# Side-chain swaps in a minibinder against a Hyphomicrobiales toxin

The target is a toxin from Hyphomicrobiales, possibly a single domain of the full protein. Its binding site is mostly helical and mixes hydrophobic side chains with charged ones.

Target sequence: MSRFTVSPAARSDLRDIWVYSAETWSTDQADRYVTMIEDCFGRLASRDVSGRSASQYRHGYMRLAIGSHFIFYKSAADGTIEVMRVLHQRMNHSSHLKD

Starting binder, 79 residues: SNEEALEVAWDVLFEFRFPGKPRGVYRIYRELKRELEGASEEEVLAIVRRRLAANVDDPETAREIFEEVAERLRRRRRQ

Here is the predicted structure of the unmutated complex.
Amino acid sequence: MSRFTVSPAARSDLRDIWVYSAETWSTDQADRYVTMIEDCFGRLASRDVSGRSASQYRHGYMRLAIGSHFIFYKSAADGTIEVMRVLHQRMNHSSHLKD
Amino acid sequence: SNEEALEVAWDVLFEFRFPGKPRGVYRIYRELKRELEGASEEEVLAIVRRRLAANVDDPETAREIFEEVAERLRRRRRQ
């Protein structure tokens, strides 16, 4: 059976995404957006989609673009997909511009 | 602390979301956060119970979530 887990940090990322989206647009749009992201966890676990290597950021990590975010994940030894973070694509660029 | 209780409640709500149990866990979190910010520590579990009862459609699921939150908080306070 295809499985995934969501790390505590990724759970908090999703929570923050929902709050931001609800405050910026609407609760209905926030629900739809976060549901879209969460549906990708199952598709990664079933291997219906695959991300690209993100080893340049952390050894063994993969990432998949969805909406305005990246899902960062890795595979456990038993094949379980471990969702590690869900980060905004533009936030990372903002940090790099300060450097 | 109220912040600890909120984080525990969030983890439990998230865990019960799969496979498709309670809906609206994000909305429940936001309501809990608002109400717990003004609460005394004595009120915390009552607030959590009330918000779960009001927002989780299935009473058995609401009870299961509440009891898990209470158990985790008990473990943290006595460990």

The binder's first helix lies against target V6, R11, L14, R15 and E38, while its second reaches W18, T27, D28, D31 and V34. All structures and outcomes here come from computational prediction, and none has been tested experimentally. Each candidate is built from and compared with the reference, the best design so far. Swaps always refer to binder residues.

## R30Y

With R30Y in the second helix, computed binding goes up. The arginine packs only against target W18, whereas the tyrosine also reaches V19 and E23 and hydrogen-bonds to the latter. An aromatic ring with a polar tip plausibly suits this partly hydrophobic patch. The candidate becomes the reference.

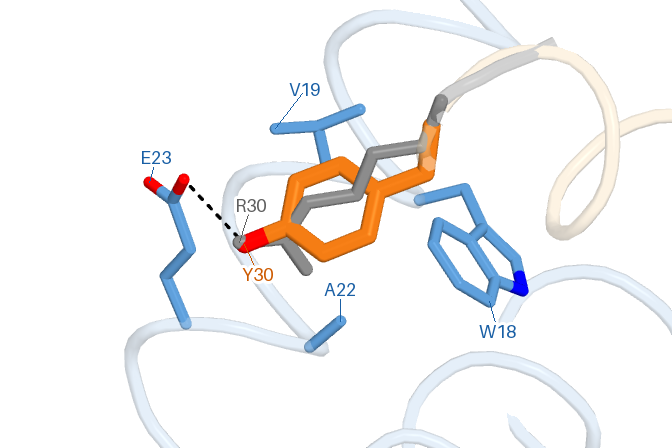
R30Y beside target W18, V19, A22 and E23, with the old side chain in gray, the new one in orange and target residues in blue. The close-ups each come from a single predicted structure, whose polar contacts are dashed; the description keeps to bonds found in a majority of the models.

## W10E

W10E, in the first helix, ranks far worse. Tryptophan lies against target R11 and R15, while glutamate keeps only R15, forming a salt bridge. Binder D11 gains a bridge to R11, but binder E7 and E15 lose theirs, and binder F14 leaves target V6. These arginines appear to favor a broad ring here over another charge.

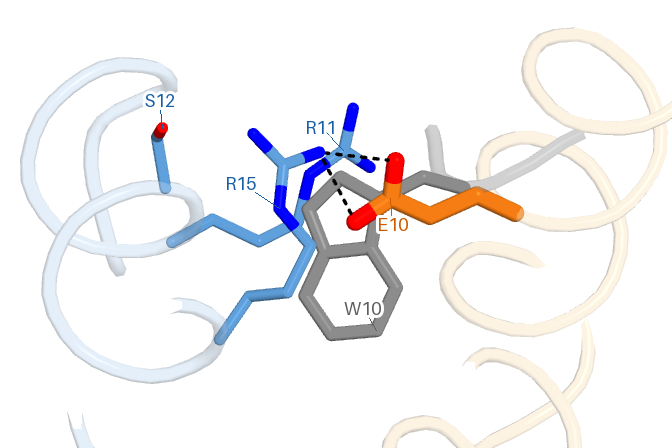
W10E with target R11, S12 and R15.

## Y26R

Computed binding drops sharply with Y26R in the second helix. Tyrosine packs against target L14, R15, W18 and V34 and hydrogen-bonds to E38. Arginine bridges to D31 and E38 and hydrogen-bonds to T35, but gives up L14 and R15. The binder shifts, rearranging other contacts and pulling its R27 off target W18 and T27. The new charge pairs apparently cannot replace the ring's fit.

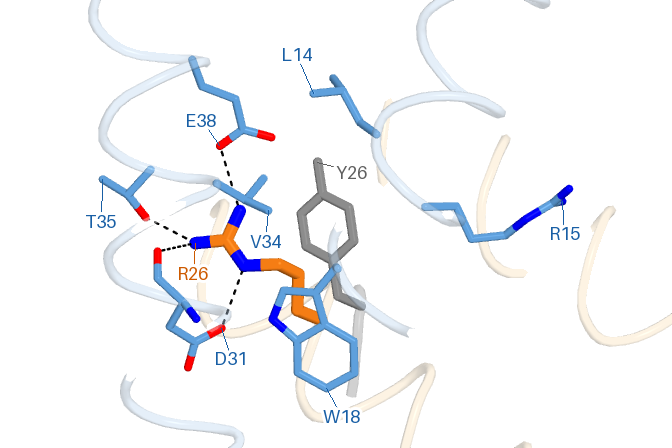
Y26R with target L14, R15, W18, D31, V34, T35 and E38.

## E7L and E15D

Together, E7L and E15D in the first helix rank worse. Leucine cannot form glutamate's salt bridge to target R15 and only grazes it. The shorter aspartate still pairs with target R11, and binder F18 gains contact with target F4. The lost bridge is a plausible cause, although neither swap is tested alone.

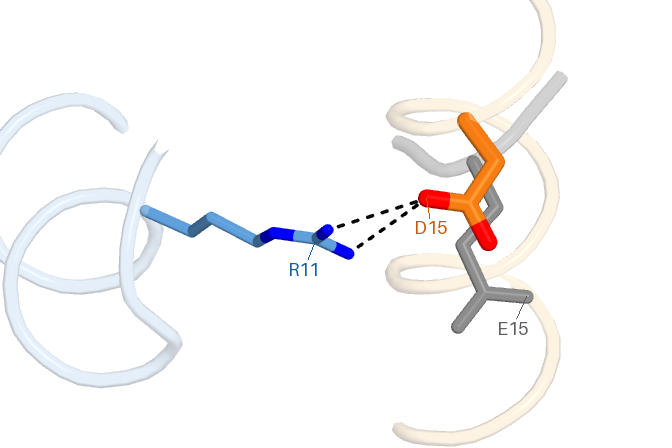
E15D with target R11.

## Y30H

Y30H lowers computed binding. Like tyrosine, histidine touches target W18, V19 and E23 and hydrogen-bonds to E23, so the contacts do not explain the difference.

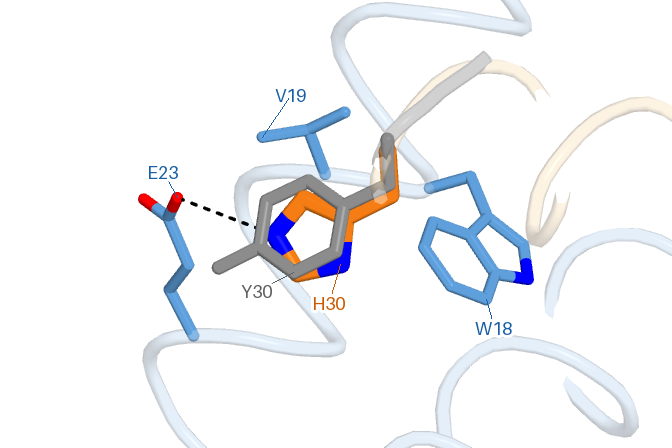
Y30H with target W18, V19 and E23.

## R23K and Y30Q

The candidate carrying R23K and Y30Q ranks worse. In the binder's loop, lysine loses arginine's hydrogen bond to target T35. Glutamine at position 30 keeps target W18 but lets go of V19 and E23. Either loss could contribute.

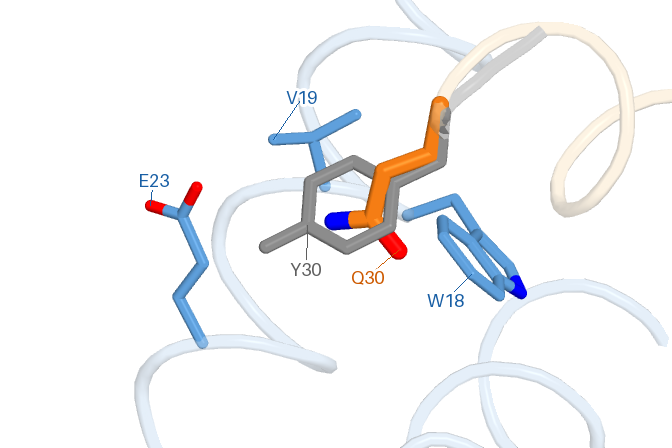
Y30Q with target W18, V19 and E23.

## R23N and Y26I

Combining R23N with Y26I ranks far worse. The binder cannot be placed reliably, so no new contacts can be assigned. The swaps remove both the arginine that bonds to target T35 and the tyrosine spanning L14 to E38. Branched isoleucine has neither tyrosine's reach nor its hydroxyl, though its share of the decline is unknown.

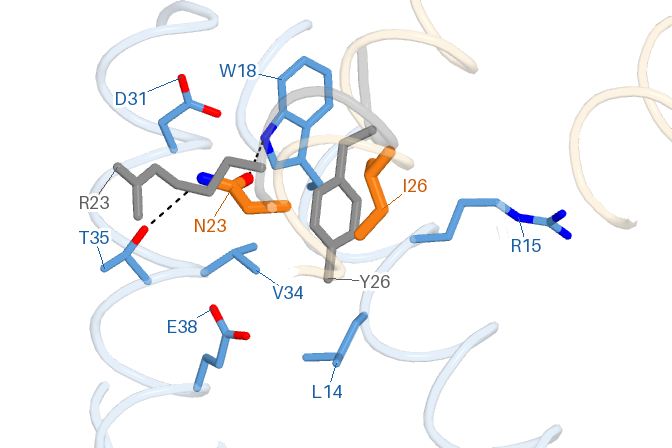
Y26I and R23N with target L14, R15, W18, D31, V34, T35 and E38.

## Y26K

With Y26K, computed binding goes down steeply. The binder's position is again uncertain, this time after a single swap. Lysine could in principle pair with target E38, but its flexible chain is probably a poor substitute for a ring seated among L14, R15, W18 and V34.

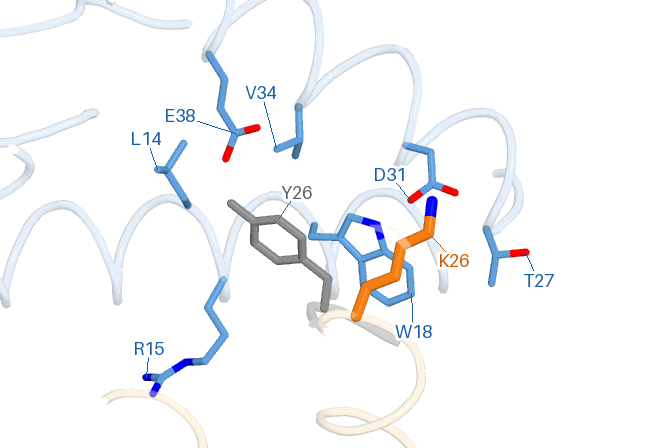
Y26K, laid onto the earlier design's pose, with target L14, R15, W18, T27, D31, V34 and E38.

## F14W and F18Q

F14W and F18Q together rank better. In the first helix, tryptophan meets the same target residues as phenylalanine, V6, R11 and L14, and may cover them more fully. Loop position 18 has no lasting contact before or after, and binder E15 loses its bridge to target R11. The gain cannot be assigned to either swap, and both enter the reference.

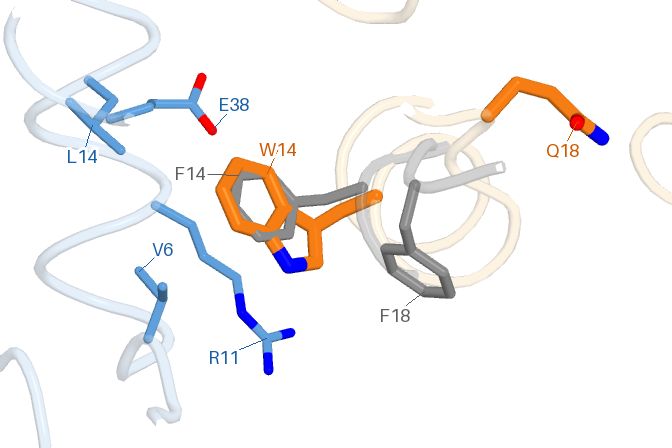
F14W and F18Q with target V6, R11, L14 and E38.

## I28V

I28V leaves computed binding essentially unchanged. This swap trims a methyl group from a second-helix residue that makes no persistent target contact in either form. The reference keeps isoleucine.

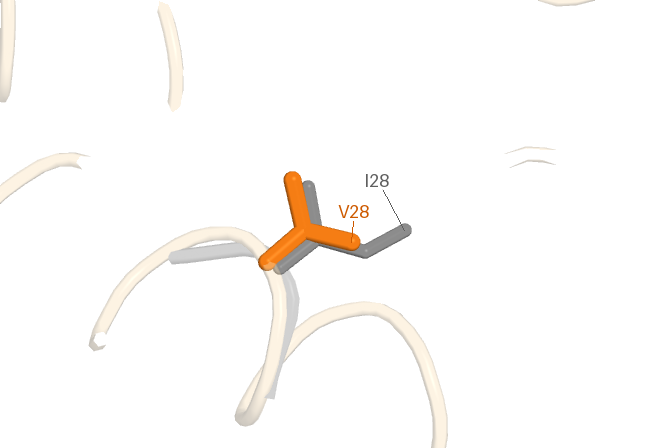
I28V, with no target residue near enough to draw.

## Y29E and Y30R

Pairing Y29E with Y30R sends computed binding far down. Glutamate trades tyrosine's packing on target R15 and V19 for a salt bridge to R15. Arginine at position 30 still touches W18 and V19 and bridges to E23. The charges are complementary, yet they apparently fail to make up for removing the neighboring rings.

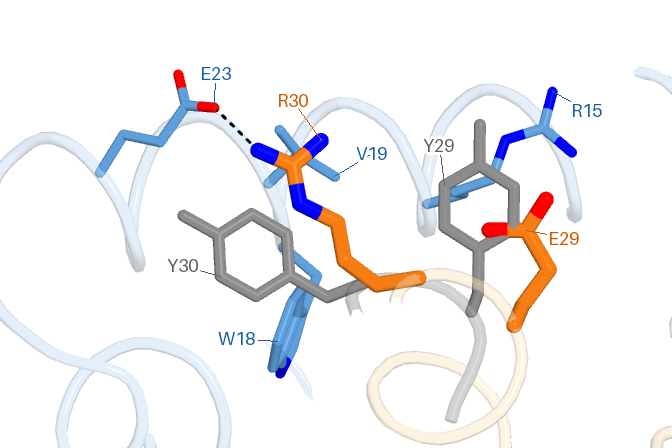
Y30R and Y29E with target R15, W18, V19 and E23.

## W14F and R27Y

A candidate with W14F and R27Y ranks worse. Phenylalanine retains target V6, R11 and L14. Tyrosine at position 27, in the second helix, keeps W18 but loses arginine's hydrogen bond to T27 and salt bridges to D28 and D31, while binder R23 settles against D31. This acidic patch may prefer a positive charge, but the smaller ring at position 14 could also matter.

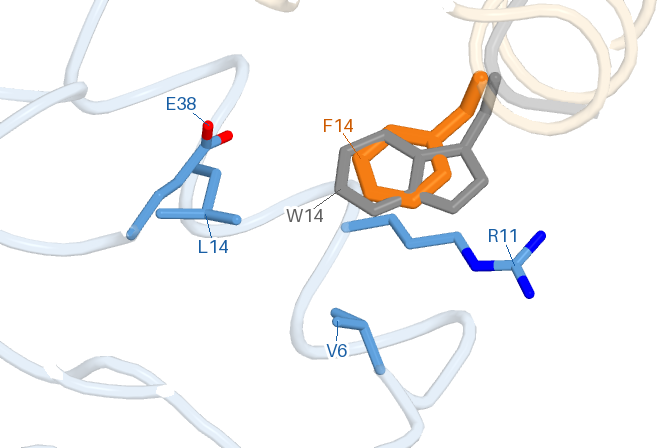
W14F with target V6, R11, L14 and E38.

## R27S and Y30R

Computed binding falls when R27S accompanies Y30R. Serine touches only target W18, giving up T27, D28 and D31, and binder R23 again meets D31. Arginine at position 30 keeps W18 and bridges to E23 but loses V19. Because Y30R undoes an earlier gain, the effect of serine itself remains unresolved.

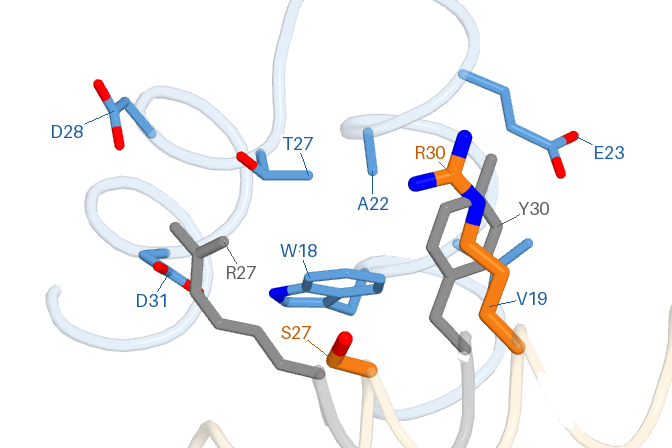
Y30R and R27S with target W18, V19, A22, E23, T27, D28 and D31.

## E3D and P22V

E3D with P22V ranks better. The first swap shortens an acidic side chain in the first helix, and the second frees the loop backbone from proline's ring. Neither position holds a target contact before or after, so the contacts leave the gain unexplained. Both swaps are carried forward.

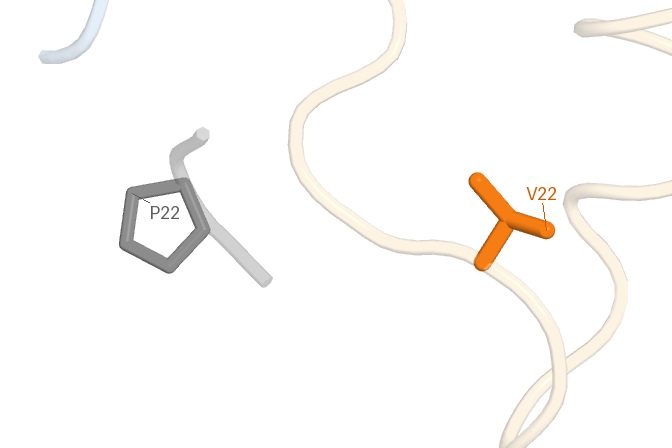
P22V, with the old binder laid onto the new pose and no target residue near enough to draw.

## A9L and K33A

A9L and K33A rank about level with the reference. These positions, in the first and second helices respectively, have no stable target contact with either set of side chains. Binder W10 gains a hydrogen bond to the backbone of target R11, without evident benefit. Neither swap is kept.

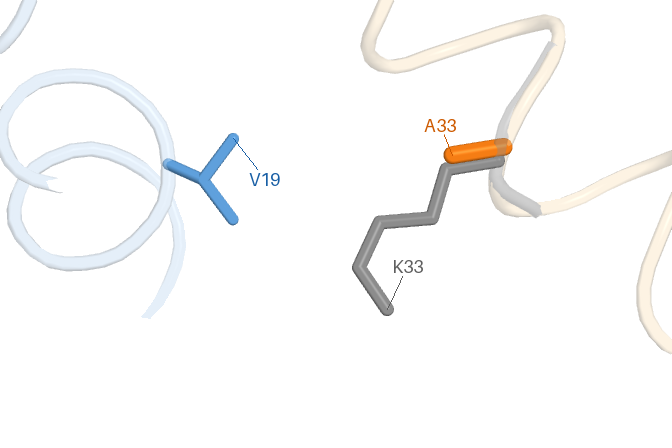
K33A with target V19.

## P19A and K33A

Computed binding holds steady with P19A and K33A. Neither loop position 19 nor position 33 engages the target consistently, before or after. The bond from binder W10 to the backbone of target R11 appears here too, and the reference stands.

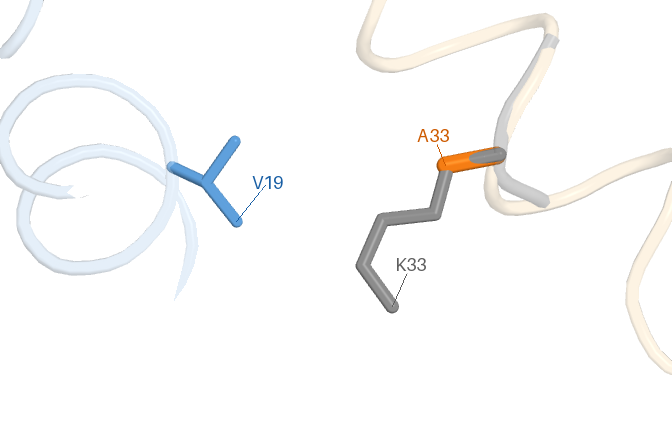
K33A with target V19.

## R17A and Y30G

R17A combined with Y30G ranks about the same. Alanine removes the first helix's salt bridge to target E38, and glycine loses V19 and E23 while only brushing W18. Binder W10 again bonds to the backbone of target R11. The contacts do not explain why such losses are tolerated, but the result suggests that neither binder R17 nor Y30 is indispensable here. The swaps are not adopted.

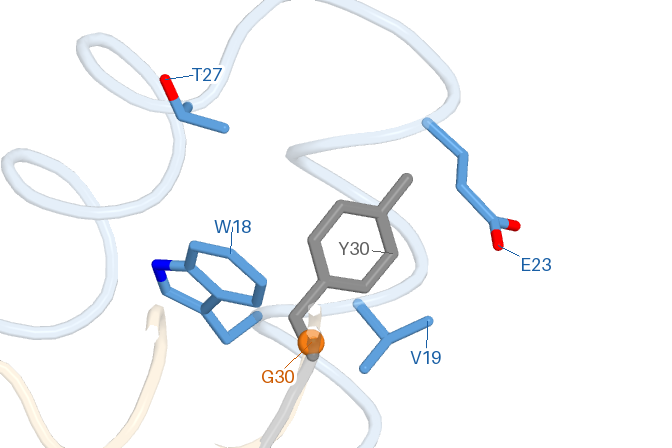
Y30G with target W18, V19, E23 and T27.

## Y26H

Under Y26H, computed binding goes down. Histidine keeps target R15 and W18 but loses L14, V34 and E38, and binder W14 also parts from L14. The smaller ring seems unable to span the site as tyrosine does.

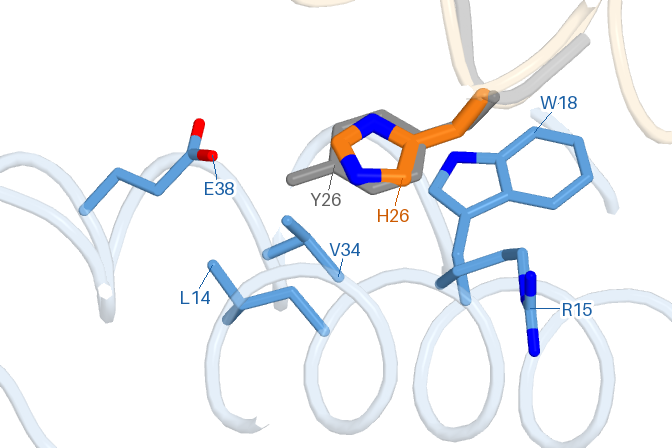
Y26H with target L14, R15, W18, V34 and E38.

## Y26M

Y26M ranks far worse. Methionine preserves the packing on target L14, R15, W18 and V34 but loses all contact with E38, including the hydrogen bond. Hydrophobic contact alone therefore seems insufficient, and tyrosine's rigid ring and hydroxyl probably both contribute.

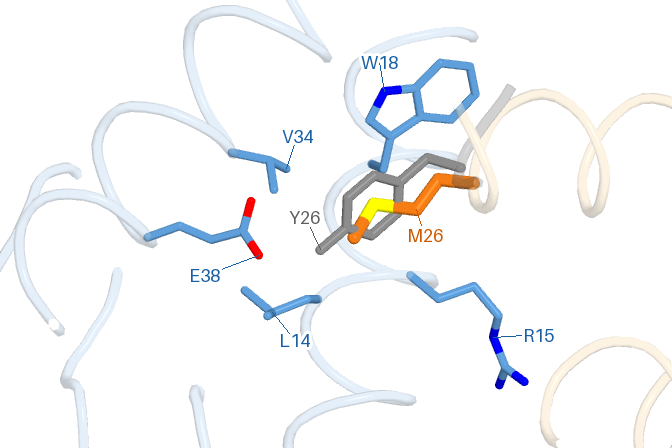
Y26M with target L14, R15, W18, V34 and E38.

## The final design and what the target favors

The best design carries E3D, F14W, F18Q, P22V and R30Y. It ranks far better than the start, and its interface is predicted with confidence.

Final binder: SNDEALEVAWDVLWEFRQPGKVRGVYRIYYELKRELEGASEEEVLAIVRRRLAANVDDPETAREIFEEVAERLRRRRRQ

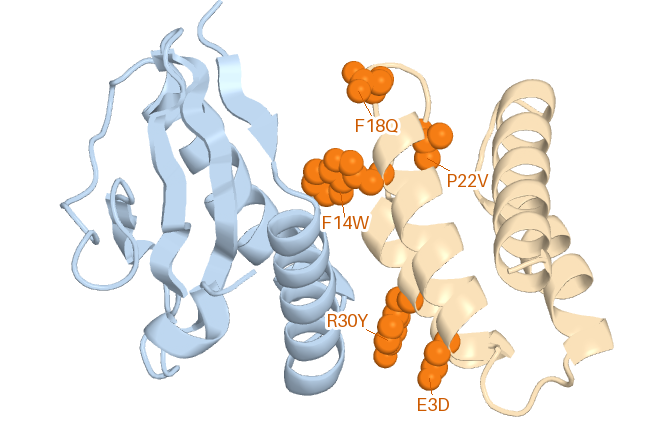
The final complex, with the target in pale blue, the binder in pale orange and side chains that differ from the start as orange spheres.

The predictions most clearly favor tyrosine at binder position 26, packed among target L14, R15, W18 and V34 and hydrogen-bonded to E38. Every replacement tried there ranks worse. They also favor tryptophan over glutamate at position 10, against target R11 and R15.

With evidence only from paired swaps, the predictions lean toward tryptophan at position 14 over target V6, R11 and L14, and tyrosine at position 29 on R15 and V19. Similar evidence supports glutamate at position 7 facing target R15, and arginine at position 27 facing D28 and D31. At position 30, beside target W18, V19 and E23, tyrosine outranks arginine and histidine, although glycine is tolerated alongside R17A.

Overall, the modelled interface favors aromatic rings across the target's hydrophobic residues and arginine side chains, with complementary charges around them. The main changes to avoid are replacing Y26 and trading an interface ring for a charged side chain, even one that forms a new salt bridge.